# Shaping a minibinder against citrate lyase beta subunit

The starting design is a 66-residue minibinder that lays two strands and a helix against its target, the citrate lyase beta subunit from Actinomycetes.

Target: MAKASLAQLTALAGLLDEHDPAGAVGLVPLLETPQAILAAAAIASAPRVTRLQIGEADLSAELGITPGDQELLFVRSSVVLASAAAGIEPPAAAVTTDFRDLDALRRSTLALKRLGFRGRACIHPAQIPVVHDVFTPTAEEIATARDLITRFETAGGGVCLDARGRMVDLAVIREARRTLSLAPHTQ

Starting design: MFLVFPGKDAVKIKDFSKLGVEVIRKELVTGGKEPDAKVEIKPKPGVSLENVKKVVKIVIDYYLKN

The predicted pose of the binder on its target:
């Protein structure tokens, strides 16, 4: 939606229930107004919503700001927070149109990953390997995540310590499970 | 607004301009697996929800049957 509304989301969710009873299709609202950003948690909780996406250019124009990392930090982090509070996937980063500058694409994607974004839309085949590499866990990250999950399951609700003897909380385990869900299928 | 079809390639289905809706194809890359089709449903200003639903139905039916 160019400007998301809960009424429109509800109507489209009803259509999805009718035509996709298996629940395979995800709905990704585009949040590009101040009202949508402030309602992000409610929008994230609507039926069939699997991710949020920010329309940064249109939002910046309406707010009268110059779009940049510092100027958009609060908006970007608020949407990550709303997504986590609603229990949906983290937001996906928007496309870049300069598909020749793959170094800038990598740097931008890494910066957004550090903020909690997970995934990015691509418009050109050359962008896909770069974005895939940023979001694919390394073999070391996968091994660490498996070790944490094994320790957590072995503890059976008791005290769980990592390989260095430090307390492991539920947030650490949630991230470890996310890492494993992103592991390449053959691993 | 976007629809995400896991494991599907984004393909052109047909021109929906007579219904006042542009359908734009992208790939969503989340790491570790094949990209998902991410299909933007972009109605022109003033287009009815009924026409948007017609387009969404056609898009869903195509991707879920293929």
């Amino acid at each position: 939606m160019a400007k998301a509304s809960l009424a429109q989301l509800t109507a489209l969710a009803g259509l999805l229930d009718e035509h996709d009873p298996a629940g395979a299709v995800g709905l990704v609202p585009l949040l590009e107004t101040p009202q949508a950003i402030l309602a992000a948690a409610a929008i994230a909780s609507a039926p069939r919503v699997t991710r949020l996406q920010i329309g940064e250019a249109d939002l910046s124009a309406e707010l009268g700001i110059t779009p940049g990392d510092q100027e958009l930090l609060f908006v970007r982090s608020s949407v990550v927070l709303a997504s986590a509070a609603a229990g949906i996937e983290p937001p996906a980063a928007a496309v870049t149109t300069d598909f020749r500058d793959l170094d800038a694409l990598r740097r931008s994607t890494l910066a957004l990953k550090r903020l909690g974004f997970r995934g990015r839309a691509c418009i050109h085949p050359a962008q896909i390997p770069v974005v895939h590499d940023v979001f694919t866990p390394t073999a070391e990250e996968i091994a660490t995540a498996r070790d944490l999950i094994t320790r957590f399951e072995t503890a059976g609700g008791g005290v769980c310590l990592d390989a260095r003897g430090r307390m492991v909380d539920l947030a650490v385990i949630r991230e470890a499970r996310r890492t494993l869900s992103l592991a390449p299928h053959t691993q | 607004m976007f629809l995400v079809f896991p494991g599907k390639d984004a393909v052109k289905i047909k021109d929906f301009s007579k219904l006042g809706v542009e359908v734009i194809r992208k790939e969503l890359v989340t790491g570790g697996k094949e990209p998902d089709a991410k299909v933007e449903i972009k109605p022109k200003p003033g287009v009815s929800l009924e026409n948007v639903k017609k387009v969404v139905k056609i898009v869903i039916d195509y991707y879920l049957k293929n």

The binder's first strand pairs backbone to backbone with target G26 and V28, and its second with target R120 and C122. Its helix rests on target L15, L16 and H19, while a third strand reaches target Q53.

Every structure and outcome here comes from computer prediction, with nothing measured in a lab. Each candidate changes the binder and is compared with the baseline, the best design so far.

## 1. F2→L and G32→F

Which binds more strongly, this candidate or the baseline?

Result: The baseline, by a wide predicted margin.

Binder F2, on the first strand, lies against target V28, L30 and Q53, while the loop backbone at binder G32 hydrogen-bonds to target H132 and T136. The candidate cannot be placed reliably. Losing the ring or crowding the loop could be responsible.

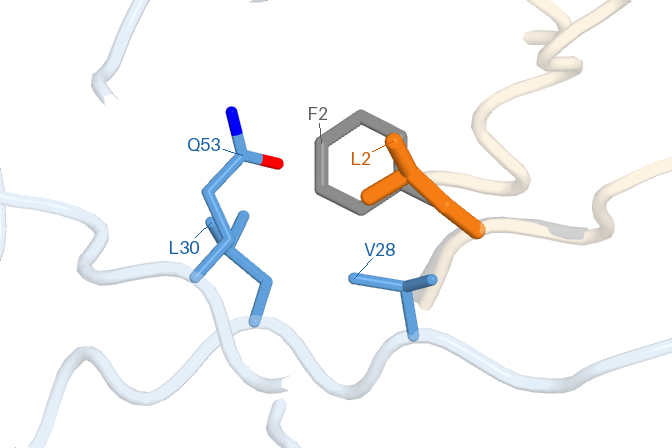
F2→L beside target V28, L30 and Q53, with the old side chain gray, the new one orange and target residues blue. These views use one predicted model apiece and draw its polar contacts as dashes; the text counts only contacts that most of the models share.

## 2. K38→W and E40→A

Do these third-strand changes reduce binding?

Result: Yes, predicted binding falls.

Binder position 38 trades a hydrogen bond to target Q53 for packing against target V28, Q53 and A92, and position 40 loses a faint touch on target L30. Binder F2 also loses target V28 and Q53, so tryptophan may be competing for its space.

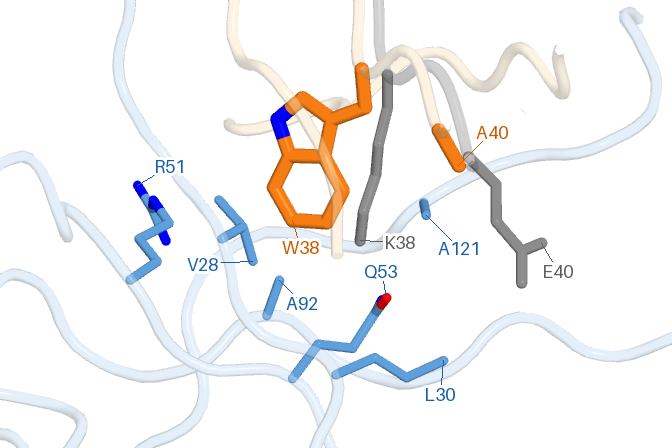
K38→W and E40→A with target V28, L30, Q53 and A92.

## 3. E27→W

Is binding better after this change, or not?

Result: Better, the model predicts. This becomes the baseline.

On the second strand, glutamate has a backbone bond to target C122 and touches target I128. Tryptophan keeps both and spreads across target C122, I123, H124 and P125. Its broad ring probably suits this largely nonpolar patch better than a charged side chain does.

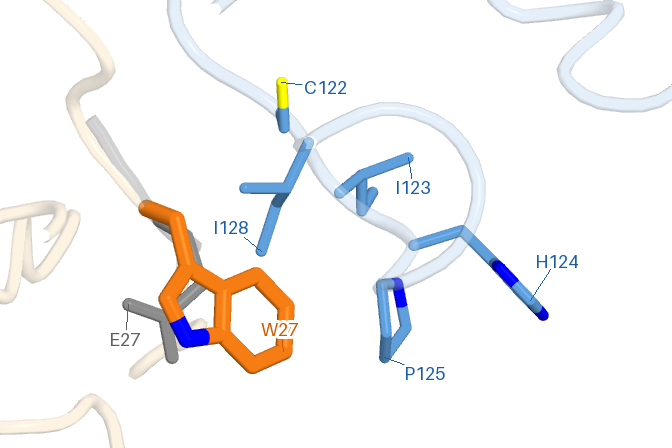
E27→W with target C122, I123, H124, P125 and I128.

## 4. V4→E and G31→P

Would these changes make a stronger or weaker binder?

Result: Weaker, as modelled.

Binder E4 keeps its backbone bond to target G26, adding a hydrogen bond to target T50 and a salt bridge to target R51. In the loop, binder P31 meets target R118, F135 and L182, but neighbouring G32 loses its bond to target T136. Stiffening the loop or partly burying a charge may outweigh the gains.

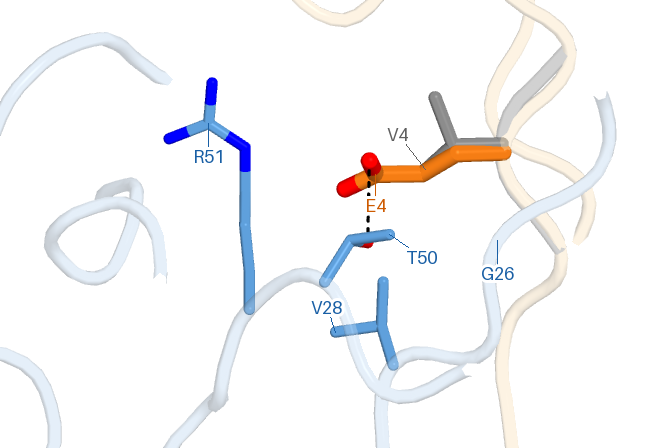
V4→E with target G26, V28, T50 and R51.

## 5. V29→M and V56→A

Is this a better, worse or equivalent binder?

Result: A far worse one, by prediction.

Binder V29, on the second strand, nestles against target I128, V131 and H132, and binder V56 touches target L15 from the helix. No dependable complex emerges. Methionine may be too long for its site, or alanine too short.

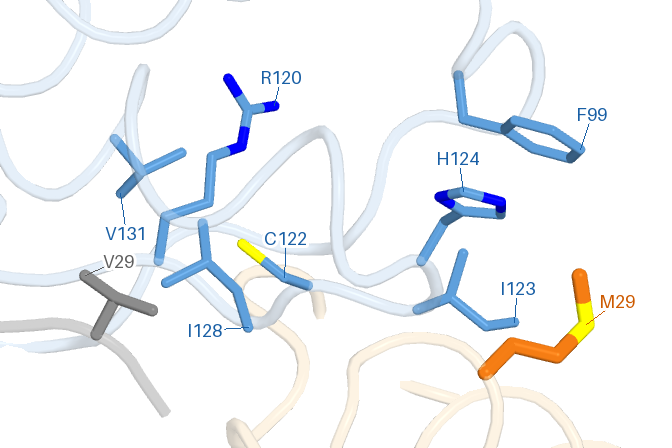
V29→M laid onto the baseline's pose, near target R120, C122, I128 and V131.

## 6. F5→L

How does this candidate rank against the baseline?

Result: The baseline is predicted to bind far more strongly.

Binder F5 rests on target V25 from the first strand. Leucine is also hydrophobic, yet the model finds no convincing placement, leaving no new contacts to explain so large a drop.

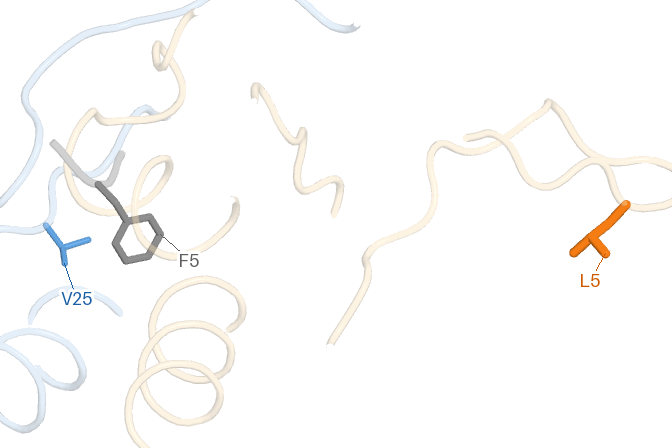
F5→L laid onto the baseline's pose, beside target V25.

## 7. L3→K and L64→F

Does this pair reduce binding?

Result: Yes, computed binding drops sharply.

Binder L3 on the first strand and L64 on the helix both touch target V25, and the latter also meets target D20. The candidate's position is uncertain. A charge in this hydrophobic cluster is a plausible cause, though the bulkier ring could contribute.

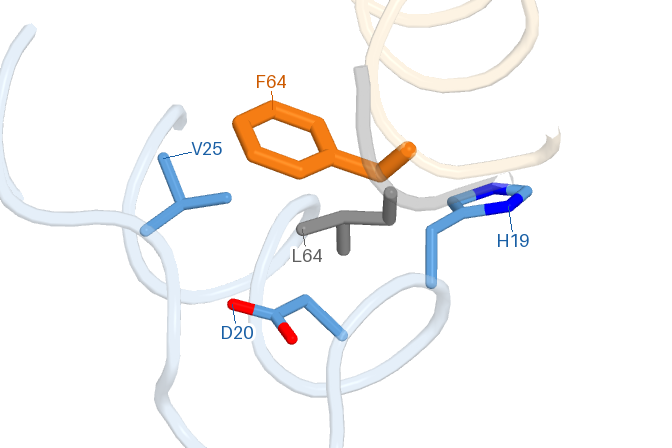
L64→F with target H19, D20 and V25.

## 8. P6→K

Does binding improve with lysine here?

Result: No, it is predicted to worsen.

Binder P6, in the loop after the first strand, grazes target A24, whereas lysine finds no lasting partner. Elsewhere, binder F2 loses target Q53, although binder V4 and K26 gain contacts. The loop may be giving up proline's rigidity for too little return.

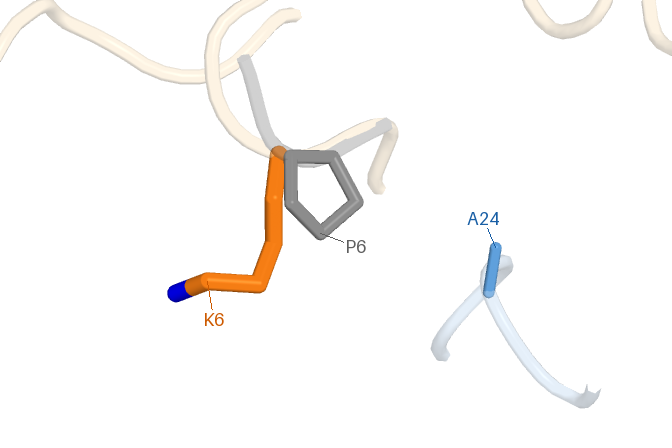
P6→K beside target A24.

## 9. L28→V and P43→L

Would you call this binder stronger or weaker?

Result: Much weaker, in the prediction.

Binder position 28 only skims the target around A92 and R120, before and after. On the third strand, position 43 loses its contact with target M1, and binder G32's bond to target T136 also goes. These modest losses do not clearly explain the size of the fall.

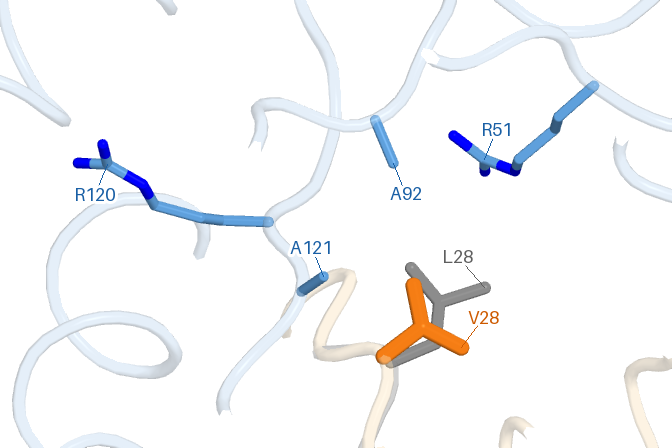
L28→V with target R51, A92, R120 and A121.

## 10. V4→Y

Does tyrosine make a better, worse or equivalent binder?

Result: A worse binder, as computed.

Tyrosine preserves the first strand's backbone bond to target G26 and leans on target G26 and T50, but binder F2 loses target Q53. Valine favors strand geometry, and a large ring may seat this strand less well.

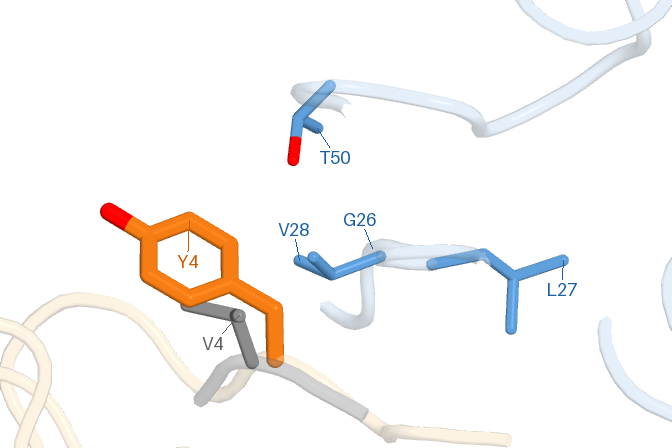
V4→Y with target G26, L27, V28 and T50.

## 11. P35→A and E40→Y

Which holds the target more strongly, candidate or baseline?

Result: The baseline, according to the model.

Binder P35 sits on target I128 from a loop, and alanine gives up that contact. Position 40 has no steady partner as either glutamate or tyrosine. Losing proline's packing and stiffness is a plausible cause, though neither change is tested alone.

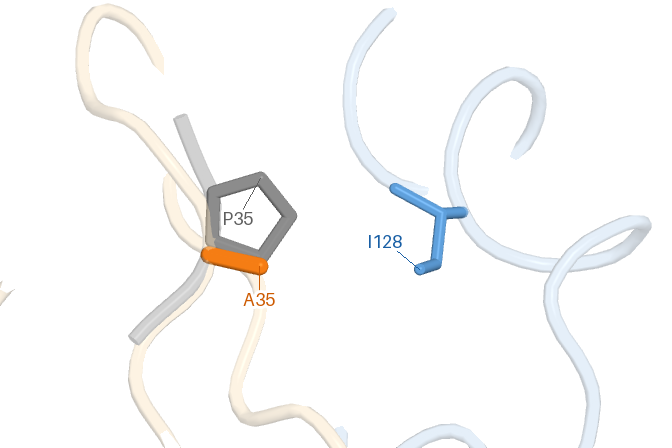
P35→A beside target I128.

## 12. G32→L and K57→Y

Do these changes weaken binding?

Result: Yes, the predicted loss is large.

Binder G32 bonds through its backbone to target T136, and binder K57 lies against target H19 from the helix. As with the earlier candidate replacing G32, no reliable pose emerges. The loop may need glycine's small size and flexibility, but both candidates carry a second change.

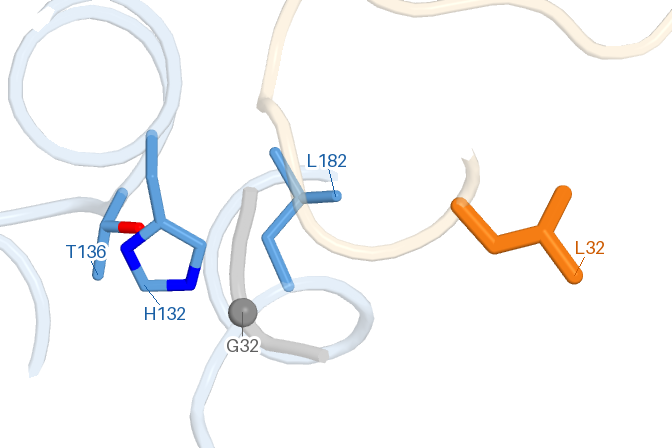
G32→L laid onto the baseline's pose, near target H132, T136 and L182.

## 13. P6→K and K26→L

Is binding better after this pair, or not?

Result: Better, by prediction. Both changes join the baseline.

On the second strand, binder K26 touches target V95, while leucine covers both V95 and I123, a good match for two hydrophobic side chains. Binder K6 now makes a backbone bond to target A24, extending the first strand's pairing. Since P6→K alone hurts this same baseline, K26→L appears to make the difference.

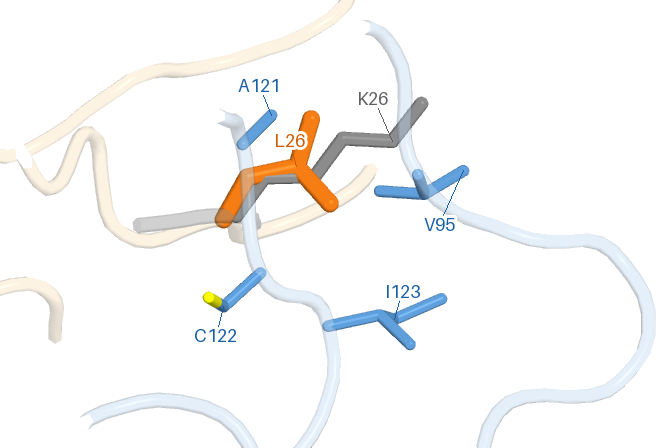
K26→L with target V95, A121, C122 and I123.

## 14. F5→L and K38→F

Would these changes give a stronger or weaker binder?

Result: Stronger, as modelled. Both are carried forward.

Binder L5 keeps the contact with target V25. Binder F38 replaces a hydrogen bond to target Q53 with packing on target V28, Q53 and A121, and binder F2 keeps the contacts it loses in the tryptophan candidate. F5→L alone fares badly on the earlier baseline, so leucine's acceptance here may depend on binder F38, K6 or L26.

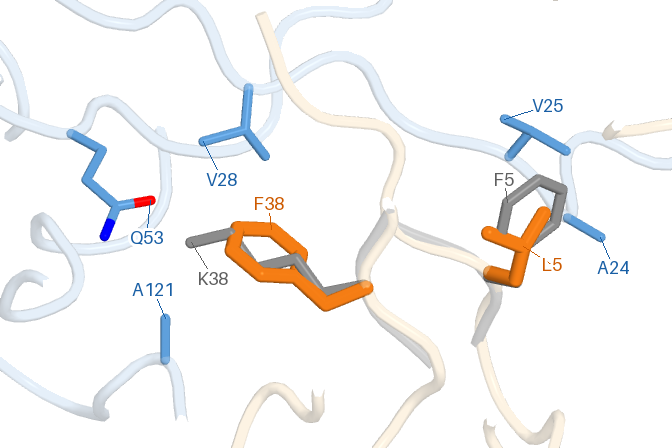
K38→F and F5→L with target A24, V25, V28, Q53 and A121.

## 15. L5→V and K6→N

Is this candidate better, worse or equivalent?

Result: A worse binder, by computation.

Binder V5 still touches target V25, and binder N6 keeps the backbone bond to target A24 but no longer packs against it. The shorter side chains probably cover this nonpolar edge less fully.

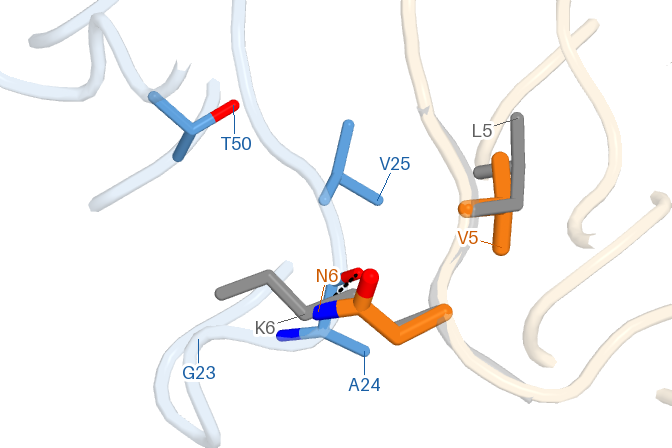
K6→N and L5→V with target G23, A24, V25 and T50.

## 16. L49→I and I60→F

How do these helix changes rank against the baseline?

Result: The baseline is expected to bind far more strongly.

Binder I49 firms up a faint contact with target Q8 and A11. Position 60 keeps target V25 but leaves target L16 for H19 and D20. Meanwhile, binder L5 loses target V25 and binder K6 loses its bond to target A24, suggesting that the ring nudges the first strand aside.

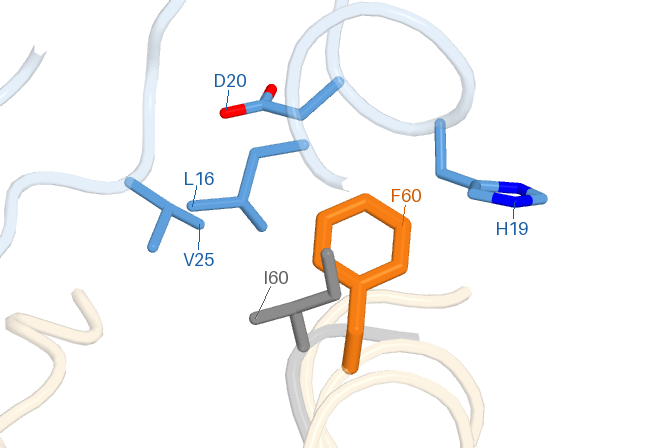
I60→F with target L16, H19, D20 and V25.

## 17. G31→M and F38→V

Does this combination reduce binding?

Result: Yes, predicted binding falls steeply.

Where glycine makes only glancing contact, binder M31 lies against target F135, T136, P137 and L182. But position 38 loses target V28, Q53 and A121, binder F2 loses target L30, and binder K6 lets go of target A24. Valine is probably too short to replace the ring, though methionine may share the blame.

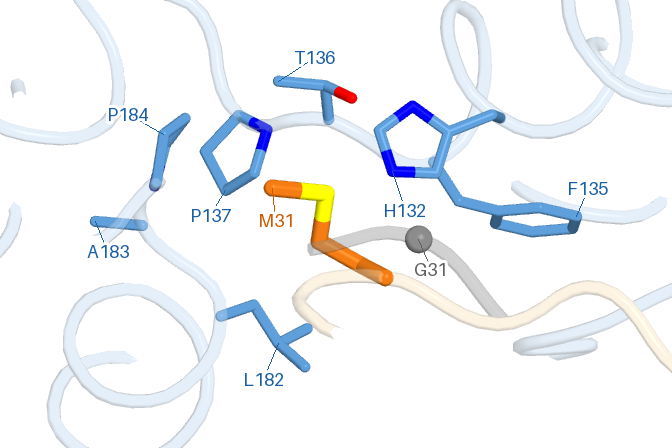
G31→M with target H132, F135, T136, P137 and L182.

## 18. W27→L

Is binding better with leucine here?

Result: No, the model rates it worse.

Leucine retains the backbone bond to target C122 but loses the packing across target C122 to P125 and I128. Binder P35 also slips off target I128. Hydrophobicity alone seems insufficient for a patch this broad.

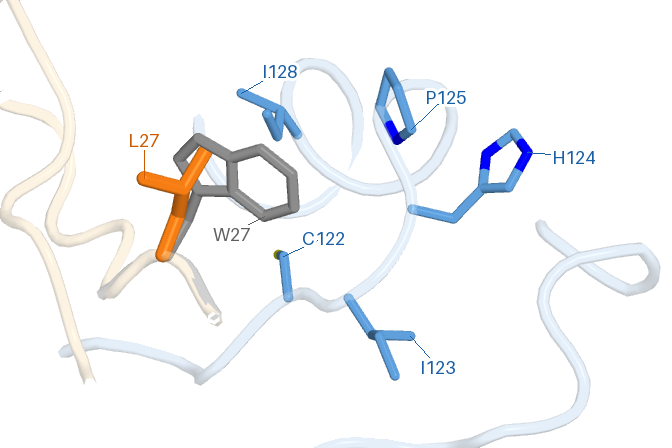
W27→L with target C122, I123, H124, P125 and I128.

## The best design

Candidate 14 is the best overall, carrying F5→L, P6→K, K26→L, E27→W and K38→F. It is predicted to bind far better than the start, with a confidently modelled interface.

Final design: MFLVLKGKDAVKIKDFSKLGVEVIRLWLVTGGKEPDAFVEIKPKPGVSLENVKKVVKIVIDYYLKN

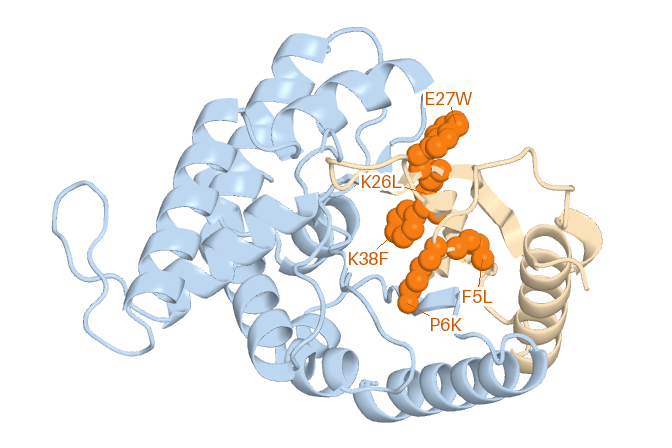
The final complex, with the target pale blue, the binder pale orange and side chains that differ from the start as orange spheres.

## What this target wants

The predictions favor two strands anchored by backbone hydrogen bonds: binder positions 2, 4 and 6 pair with target V28, G26 and A24, and binder 27 and 29 with target C122 and R120.

Around them, the model prefers hydrophobic side chains sized to each site. The clearest case is tryptophan at binder 27, spanning target C122 to P125 and I128. Paired changes support leucine at binder 26, beside target I123, and phenylalanine at binder 38, over target V28, Q53 and A121. Binder L5 and K6 are favored only in combination with other changes.

The best design also retains binder F2, L3, V4 and V29 on the strands, G31, G32 and P35 in the loop, and V56, I60 and L64 on the helix, although most are tested only in pairs.

The predictions argue against charge at binder 3 or 4, extra bulk at 4, 31, 32 or 60, leucine at 27, and tryptophan or valine at 38. Added contacts often fail to pay off when neighbouring packing or backbone bonds are lost along the way.